The target was the UPF0122 protein DEO89_03575 from Eubacteriales, possibly represented here by a single domain. Its site was a mostly helical surface with an adjoining loop, where hydrophobic side chains lay alongside charged ones.

Target sequence: MDEIVRLSYLYDFYGPLLKEKQRQIFENYVLDDYSLSEIAGEYGMTRQGVHDIVKRSSEKLEEYESKLKLYRRFQGARERLEKVEELVRGEDLQNAEKIRSLTHEVYEML

Starting binder, a 114-residue nanobody (VHH): QVQLQESGGGLVQAGGSLRLSCAASGSISSIDEAGWYRQAPGKQREFVAISAHGIPLYAGSVKGRFTISRDNAKNTVYLQMNSLEPEDTAVYYCNVEIDDKRYWGQGTQVTVSA

Modelled complex:
């Protein structure tokens, strides 16, 4: 999986838990696609200083995920809903039990 | 240098409630994150609750029963524990993160009898 894509999801769940400066710099890098050099110029920092903040912020987001598992639960729920969508597209009445089972699993994951 | 003092632990019957307090003193600029962890005998320390920038998050085993809160004016962190179960028996530790440094308290014993 693309590391930037993963970090974007973790940020959606845990971004408000970061310190404000860390959050702003992380958003610029991960969500707004600014280079480390552009961010460094904006904040009056060195490029290495910006890199260190992004690294520490990424580590913090992973630490929260290790404790709370919100992204892992989201992935599990999404995968089950994708299977439901495929079964519904088939319009087969025998899929009703599979759909019911998958939707129940999603409910229990939340 | 920051010091943490937990209080409010003790013995309680199952179904009861306790409120833990964690008072921070010393050179405190701001508390970036506050948390509660617990360690039962023979087990590893486990996450219970955190509060960062006004947002509380809980371990699944305590969600709905425990509430973390903070009084920033007093630099004190609380854990309200309701509907206690014998499985909640542990030493409870608070910690805080200030200026990228993490500080731990000495712990307070919580014992829940059947």
């Amino acid at each position: 999986m693309d590391e930037i894509v993963r970090l974007s999801y973790l940020y959606d769940f845990y971004g408000p838990l970061l310190k404000e400066k860390q959050r702003q710099i992380f958003e610029n890098y991960v969500l707004d696609d600014y280079s480390l050099s552009e961010i460094a110029g904006e904040y009056g920092m060195t490029r290495q200083g910006v890199h260190d903040i992004v690294k520490r912020s990424s580590e913090k987001l992973e630490e929260y995920e290790s404790k709370l598992k919100l992204y892992r639960r989201f992935q599990g729920a999404r995968e089950r809903l994708e299977k439901v969508e495929e079964l519904v597209r088939g319009e087969d009445l025998q899929n009703a039990e599979k759909i019911r089972s998958l939707t129940h699993e999603v409910y229990e994951m939340l | 240098q920051v010091q943490l003092q937990e209080s409010g632990g003790g013995l309680v019957q199952a179904g009861g409630s306790l409120r833990l307090s964690c008072a921070a003193s010393g050179s405190i600029s701001s508390i970036d994150e506050a948390g509660w962890y617990r360690q039962a005998p023979g087990k590893q320390r486990e996450f219970v609750a955190i509060s960062a920038h006004g947002i509380p998050l809980y371990a699944g085993s305590v969600k709905g029963r425990f509430t973390i809160s903070r009084d920033n004016a007093k630099n004190t962190v609380y854990l309200q524990m309701n509907s206690l179960e014998p499985e909640d028996t542990a030493v409870y530790y608070c910690n805080v993160e200030i200026d990228d440094k993490r500080y731990w308290g000495q712990g307070t014993q919580v014992t829940v009898s059947a």

Residues were numbered sequentially along each chain, not by an antibody convention. All structures and binding outcomes were computed, and none was measured.

In the starting model, the binder's CDR2 residues I50, A52, H53, I55 and L57 covered the target's P16, L17, Y64 and L68, while framework residues Y37 and F47 met the target's K67 and L68. The binder's D32, E33, E97, D100 and R102, in CDR1 and CDR3, formed salt bridges. Each round mutated the reference, meaning the best design up to that point, and was compared with it.

With S29T and L57M in round 1, the binder was predicted to grip the target better. Position 29, in CDR1, made no lasting contact as either serine or threonine. In CDR2, L57 had rested against the target's L17 and L68, and M57 also reached Y14. A flexible, nonpolar methionine plausibly suited this hydrophobic patch, although the two mutations were not tested separately. Both were carried into the new reference.

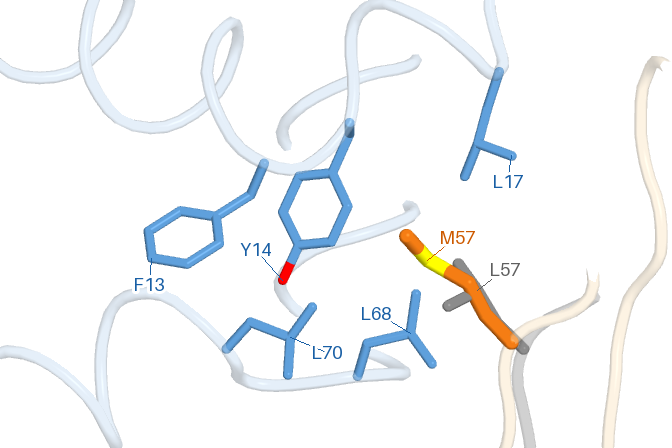
L57M beside target F13, Y14, L17, L68 and L70, with the old side chain in gray, the new one in orange and the target's residues in blue. Here and below, any dashes link polar atoms that lie close in one sampled model; the text counts only contacts that most of the models share.

Round 2 placed Y58F and D100E on the binder, and predicted binding was about level with the reference. Position 58, in CDR2, only grazed the target's L68 with or without its hydroxyl. In CDR3, the longer glutamate formed a salt bridge with the target's R56 in place of K19, perhaps an even trade. Neither mutation was kept.

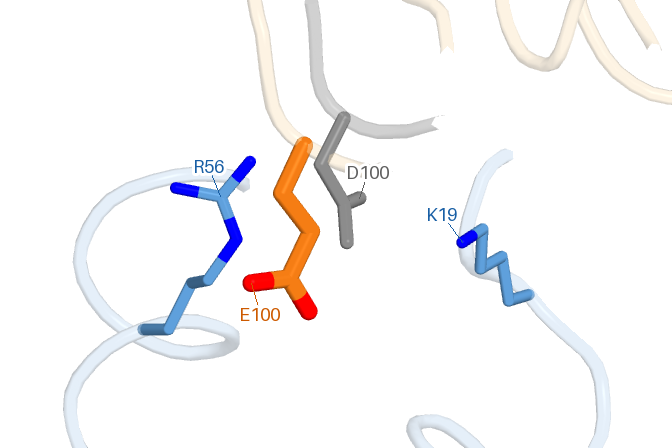
D100E with target K19 and R56.

Carrying D32N and I55L in round 3, the binder formed a weaker modelled interaction than the reference did. In CDR1, neutral N32 still lay against the target's K19 but lost the salt bridge that aspartate had made. In CDR2, L55 contacted the target's P16 and L17, as isoleucine had. The lost charge pair was the more visible explanation, but leucine's different branching could also have mattered. The reference stood.

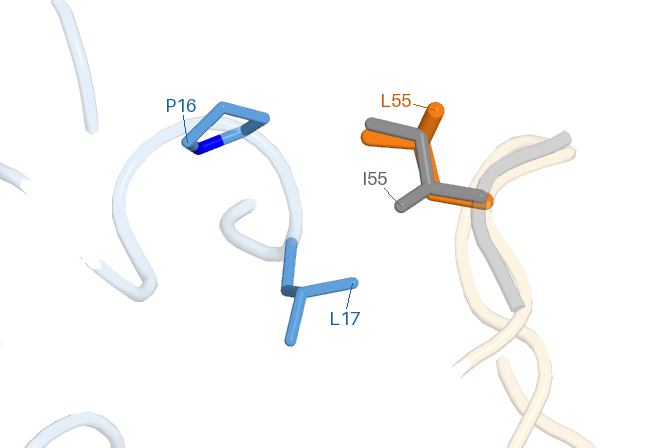
I55L with target P16 and L17.

With M57K in round 4, the binder's predicted grip was worse. Methionine had sat among the target's Y14, L17 and L68. Lysine appeared in a different binding pose, where it lay against the target's S8 and Y9, hydrogen-bonded to the S8 backbone and formed a salt bridge with D12. Burying a charge among hydrophobic residues is costly, which probably explained the move. M57 stayed.

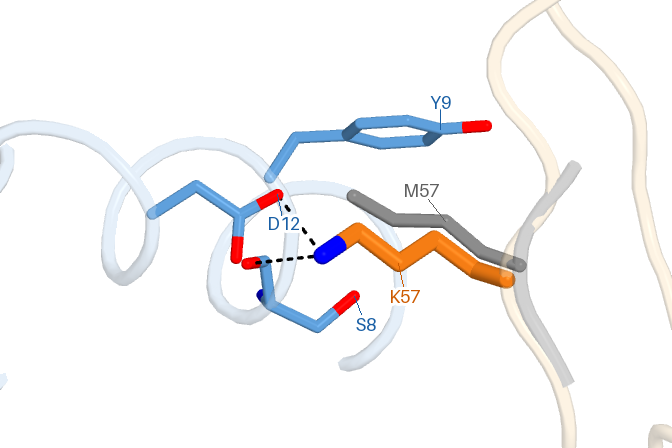
M57K with target S8, Y9 and D12, the earlier binder superimposed on the variant's pose.

Round 5 introduced E33W and I55W, and predicted binding fell far below the reference. The binder's E33, in CDR1, had formed a salt bridge with the target's K60 and a hydrogen bond with Y64, while I55 had covered P16 and L17. The variant could not be placed reliably on the target, so its contacts were unknown. Lost polar bonds, excess bulk or both might have been responsible, and the pair was discarded.

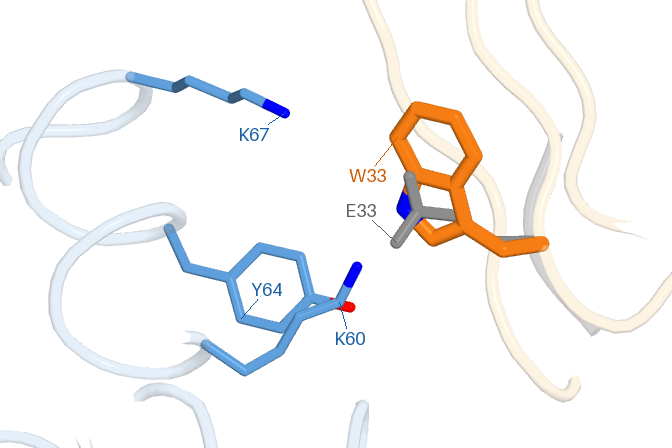
E33W with target K60, Y64 and K67, the variant superimposed on the earlier design's pose.

Carrying I55T in round 6, the binder was predicted to interact more weakly than the reference. Threonine only brushed the target's P16 and L17, which isoleucine had covered, and the binder's H53 shifted from the target's L17 to L18. Threonine retains the branch near the backbone but is smaller and carries a hydroxyl, so the result suggested a need for nonpolar surface here. It was not adopted.

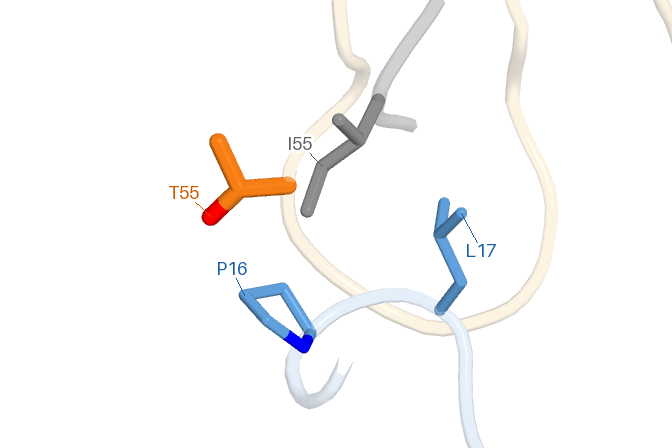
I55T with target P16 and L17.

With D32Q and H53L in round 7, the modelled grip was far worse. In the reference, the binder's D32 paired with the target's K19, and H53, in CDR2, lay against L17 and K19. No dependable pose emerged for the variant. Removing an acid and adding a hydrophobic side chain beside the same lysine may have been unfavorable, but the two effects could not be separated. Both were dropped.

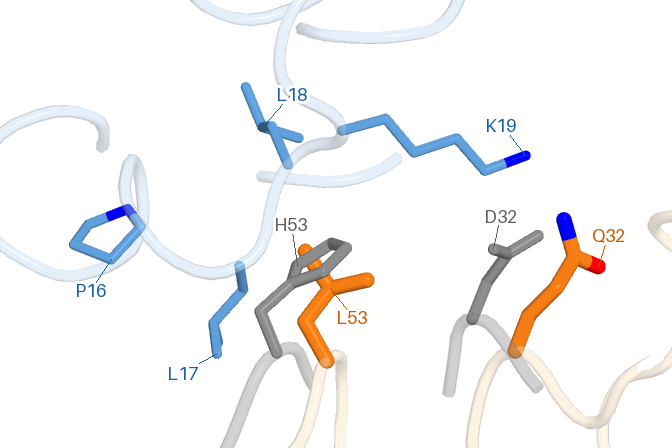
H53L and D32Q with target P16, L17, L18 and K19.

Round 8 made I55V and A59I, both in CDR2, and predicted binding rose above the reference. Valine kept the contacts with the target's P16 and L17. Similar in size to threonine but wholly nonpolar, it fitted the reading of round 6. Alanine 59 had grazed the target's L68, and isoleucine grazed K67 as well.

Elsewhere, the binder's H53 moved from L17 to L18, Y37 stopped nestling against K67, D100 lost its salt bridge with K19, and E33 came near the target's like-charged E63. These mixed changes did not clearly explain the gain, and neither mutation could be credited alone. Both entered the new reference.

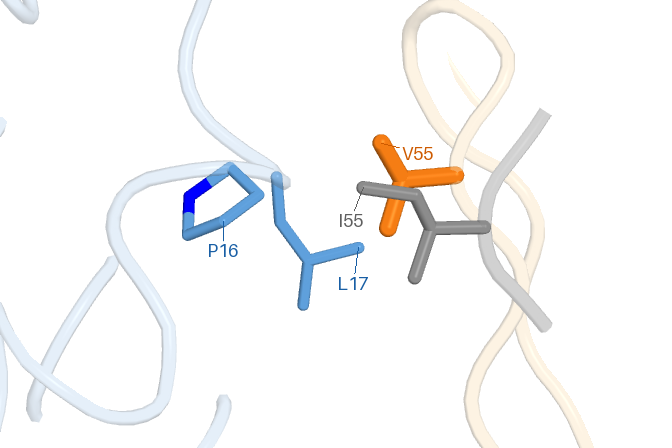
I55V with target P16 and L17.

Carrying V55N and I59W in round 9, the binder formed a far weaker predicted interaction than the reference, and its placement became uncertain. Asparagine replaced the nonpolar group facing the target's P16 and L17, while tryptophan added bulk where isoleucine had only skimmed K67 and L68. Either could have disturbed the fit. The reference was unchanged.

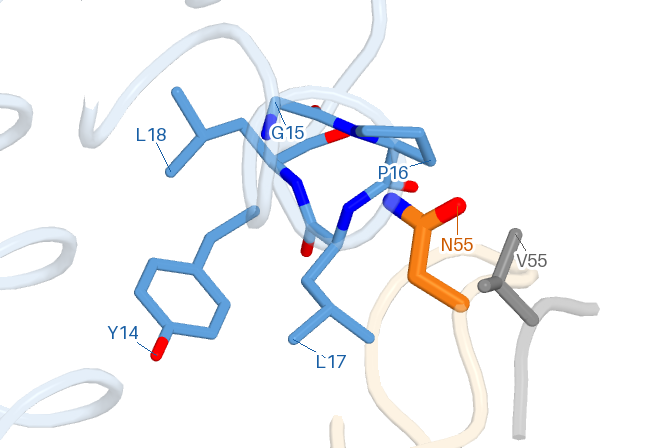
V55N with target Y14, G15, P16, L17 and L18, the variant superimposed on the earlier design's pose.

With H53Q in round 10, the binder was predicted to hold the target better. Glutamine lay against the target's L18 and K19, just as histidine had, so the contacts did not account for the improvement. A flexible polar side chain may simply have fitted this loop more comfortably than a ring. Here the gain belonged to a single mutation, and the variant became the reference.

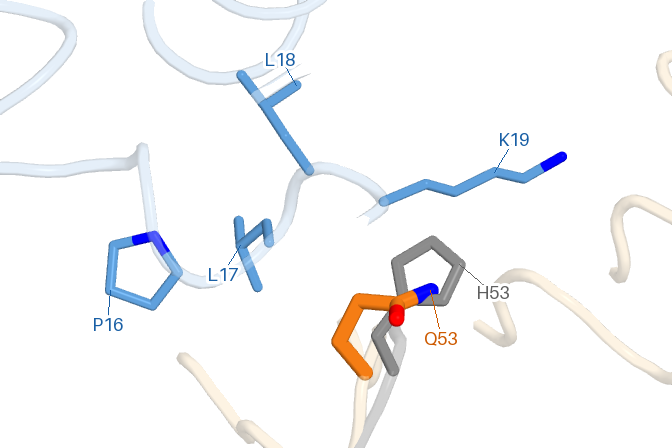
H53Q with target P16, L17, L18 and K19.

Round 11 combined M57F and E97Y, and computed binding dropped far below the reference. The binder's F57 kept methionine's contacts with the target's Y14, L17 and L68 and added L70. In CDR3, Y97 gave up glutamate's salt bridge with the target's K60 and scarcely met that residue. Either rigid ring might have been hard to accommodate, and wider hydrophobic contact was no guarantee of a better result. Neither was retained.

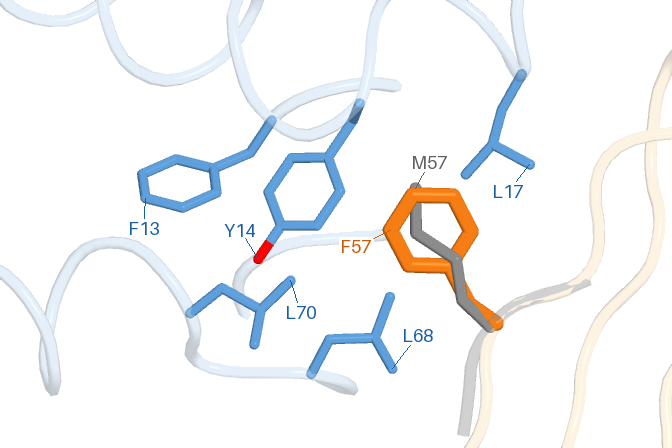
M57F with target F13, Y14, L17, L68 and L70.

Carrying D32G and D100Y in round 12, the binder's modelled interaction was weaker than that of the reference. G32 lost both the close contact and the salt bridge with the target's K19. The binder's D100, which by now paired with the target's R56, became a tyrosine that only brushed K19, and the bridge between binder E97 and target K60 also disappeared. Removing acids from a positively charged surface was a plausible cause, and both aspartates stayed.

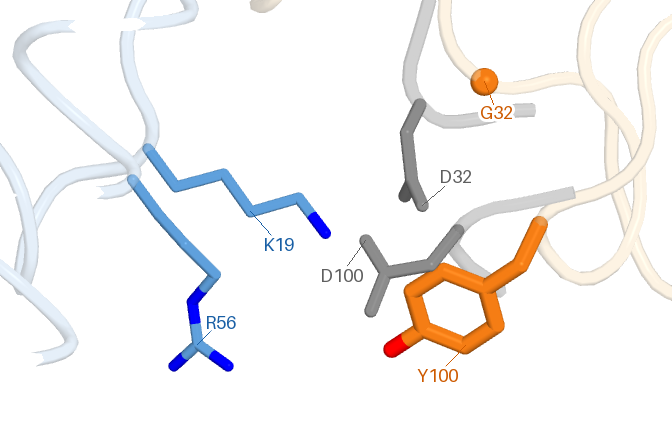
D100Y and D32G with target K19 and R56.

With E33I in round 13, the predicted grip was far worse. Isoleucine could form neither the salt bridge with the target's K60 nor the hydrogen bond with Y64, and it hardly reached either residue. It did remove the like-charge approach to the target's E63, but that relief was apparently small beside the lost bonds. This single mutation marked E33 as a likely anchor, and the glutamate remained.

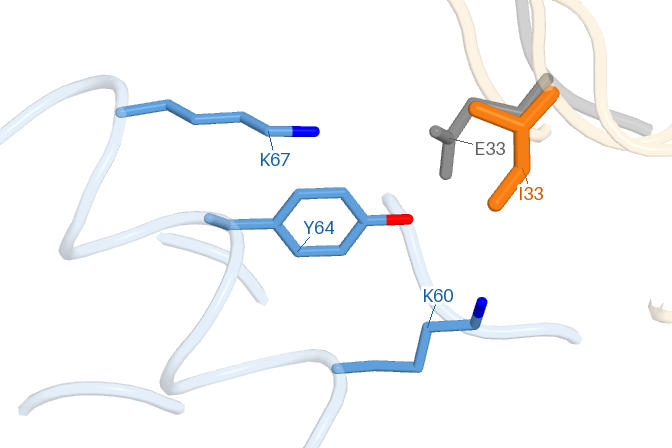
E33I with target K60, Y64 and K67.

Round 14 put D32E and E33W on the binder, and predicted binding was far lower than for the reference. E32 preserved both the contact and the salt bridge with the target's K19, whereas W33 lost the bonds to K60 and Y64 and only skimmed them. Read alongside E33I, this pointed to position 33 as the likelier cause, although D32E was not tested alone. Both were rejected.

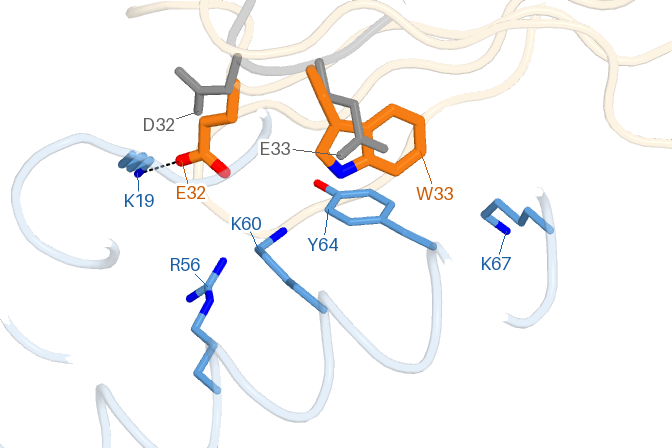
E33W and D32E with target K19, R56, K60, Y64 and K67.

Carrying Y58D in round 15, the binder formed a weaker computed interaction than the reference. Both tyrosine and aspartate made only marginal contact with the target's L68, so the contacts gave no explanation. The aromatic ring may have supported the shape of CDR2, or a charge may have been unwelcome near that leucine. Y58 was retained.

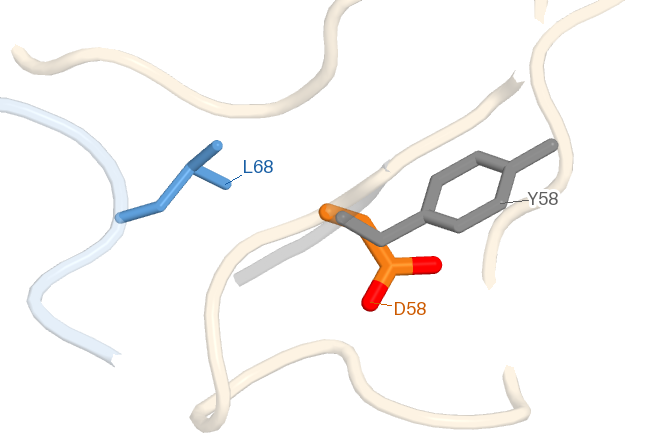
Y58D with target L68.

With D32G and V55T in round 16, the binder's predicted hold was far worse, and no trustworthy pose was found. The mutations removed the acid that paired with the target's K19 and put a hydroxyl where valine had met P16 and L17. Glycine 32 and threonine 55 had each appeared in a poorer variant before, so their costs may have added up. The reference stood.

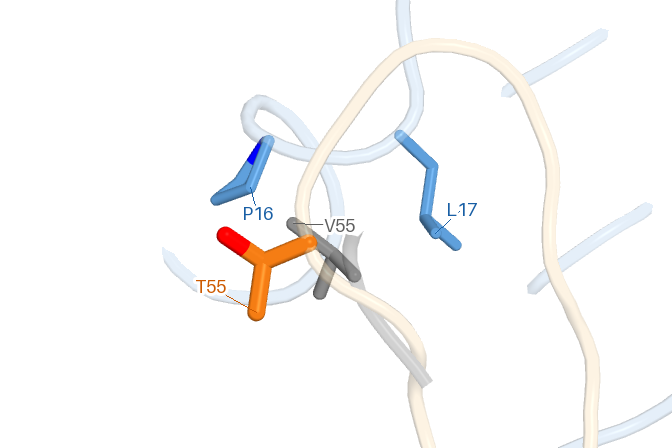
V55T with target P16 and L17.

Round 17 tested Y58F alone, and predicted binding was essentially unchanged from the reference. Phenylalanine brushed the target's L68 as lightly as tyrosine did. Together with rounds 2 and 15, this suggested that the hydroxyl was dispensable and that a ring suited the position better than a small acid. The mutation was not carried forward.

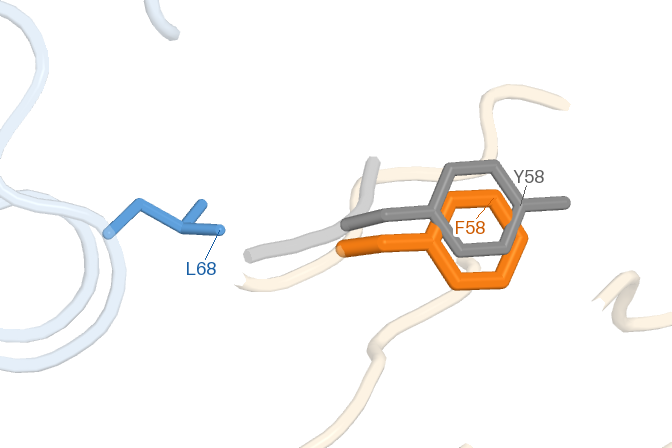
Y58F with target L68.

Carrying E97L in round 18, the binder formed a modelled interaction that roughly matched the reference. Leucine lost the salt bridge with the target's K60 and made only glancing contact with it. The bridge therefore seemed expendable, perhaps because the binder's E33 engaged the same lysine. Its loss alone was thus unlikely to explain rounds 11 and 12. E97 stayed, since nothing was gained.

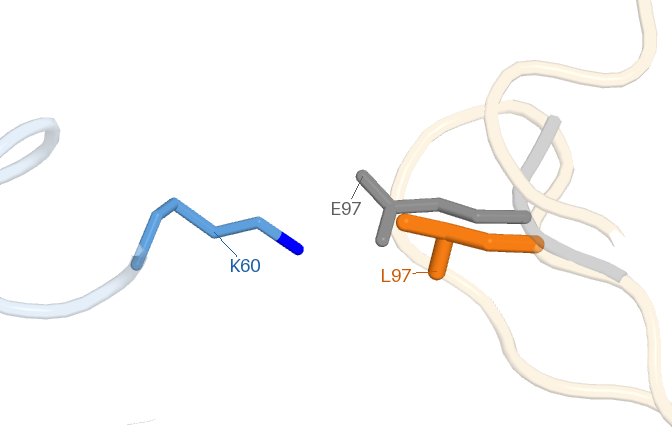
E97L with target K60.

With M57L and D100G in round 19, the binder was predicted to grip the target less well. L57 contacted the target's Y14, L17 and L68 just as methionine did, showing that the Y14 contact of round 1 was not unique to methionine. G100 lost the salt bridge with the target's R56 and had no lasting contact. That loss was the clearer change, though a subtler cost of leucine could not be excluded. Neither was kept.

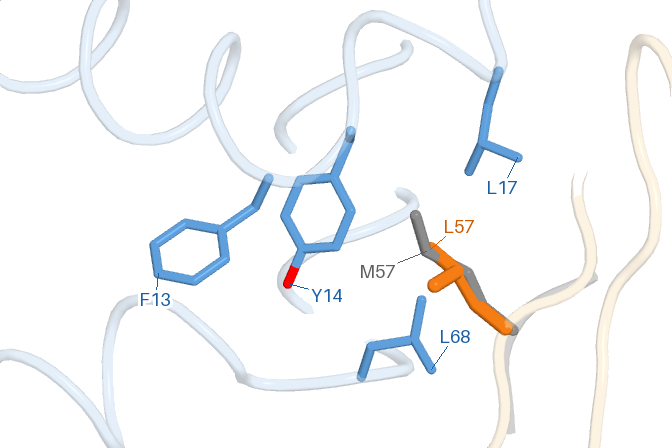
M57L with target F13, Y14, L17 and L68.

The best design overall was the reference from round 10, carrying S29T, H53Q, I55V, L57M and A59I. It was predicted to bind far better than the starting nanobody, with moderate confidence in the modelled interface.

Final binder: QVQLQESGGGLVQAGGSLRLSCAASGSITSIDEAGWYRQAPGKQREFVAISAQGVPMYIGSVKGRFTISRDNAKNTVYLQMNSLEPEDTAVYYCNVEIDDKRYWGQGTQVTVSA

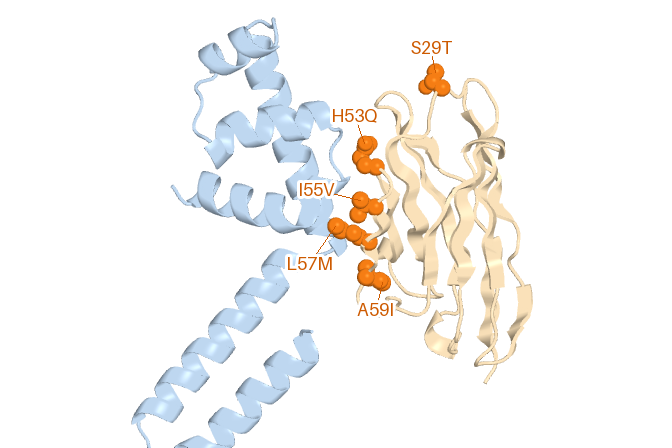
The whole final complex, with the target in pale blue, the binder in pale orange and the side chains that differ from the start as orange spheres.

The predictions favored a binder that met the target's hydrophobic patch with moderately sized nonpolar side chains and its lysines and arginine with acids. The clearest requirement was glutamate at binder position 33, bonded to the target's K60 and Y64. The best design also placed valine 55 over P16 and L17, methionine 57 among Y14, L17 and L68, and glutamine 53, which was preferred to histidine, against L18 and K19. Acids at binder positions 32 and 100, facing K19 and R56, appeared helpful, although that evidence came only from paired mutations. Position 58 accepted either tyrosine or phenylalanine, and position 97 tolerated leucine. The binder's Y37, F47, I50, A52 and R102 also contacted the target but were never varied.

The predictions argued against hydrophobic replacements at 33, polar side chains at 55, lysine at 57 and aspartate at 58. Large aromatic rings introduced at 55, 57, 59, 97 or 100 also called for caution, since they occurred only in poorer designs, though always alongside a second mutation.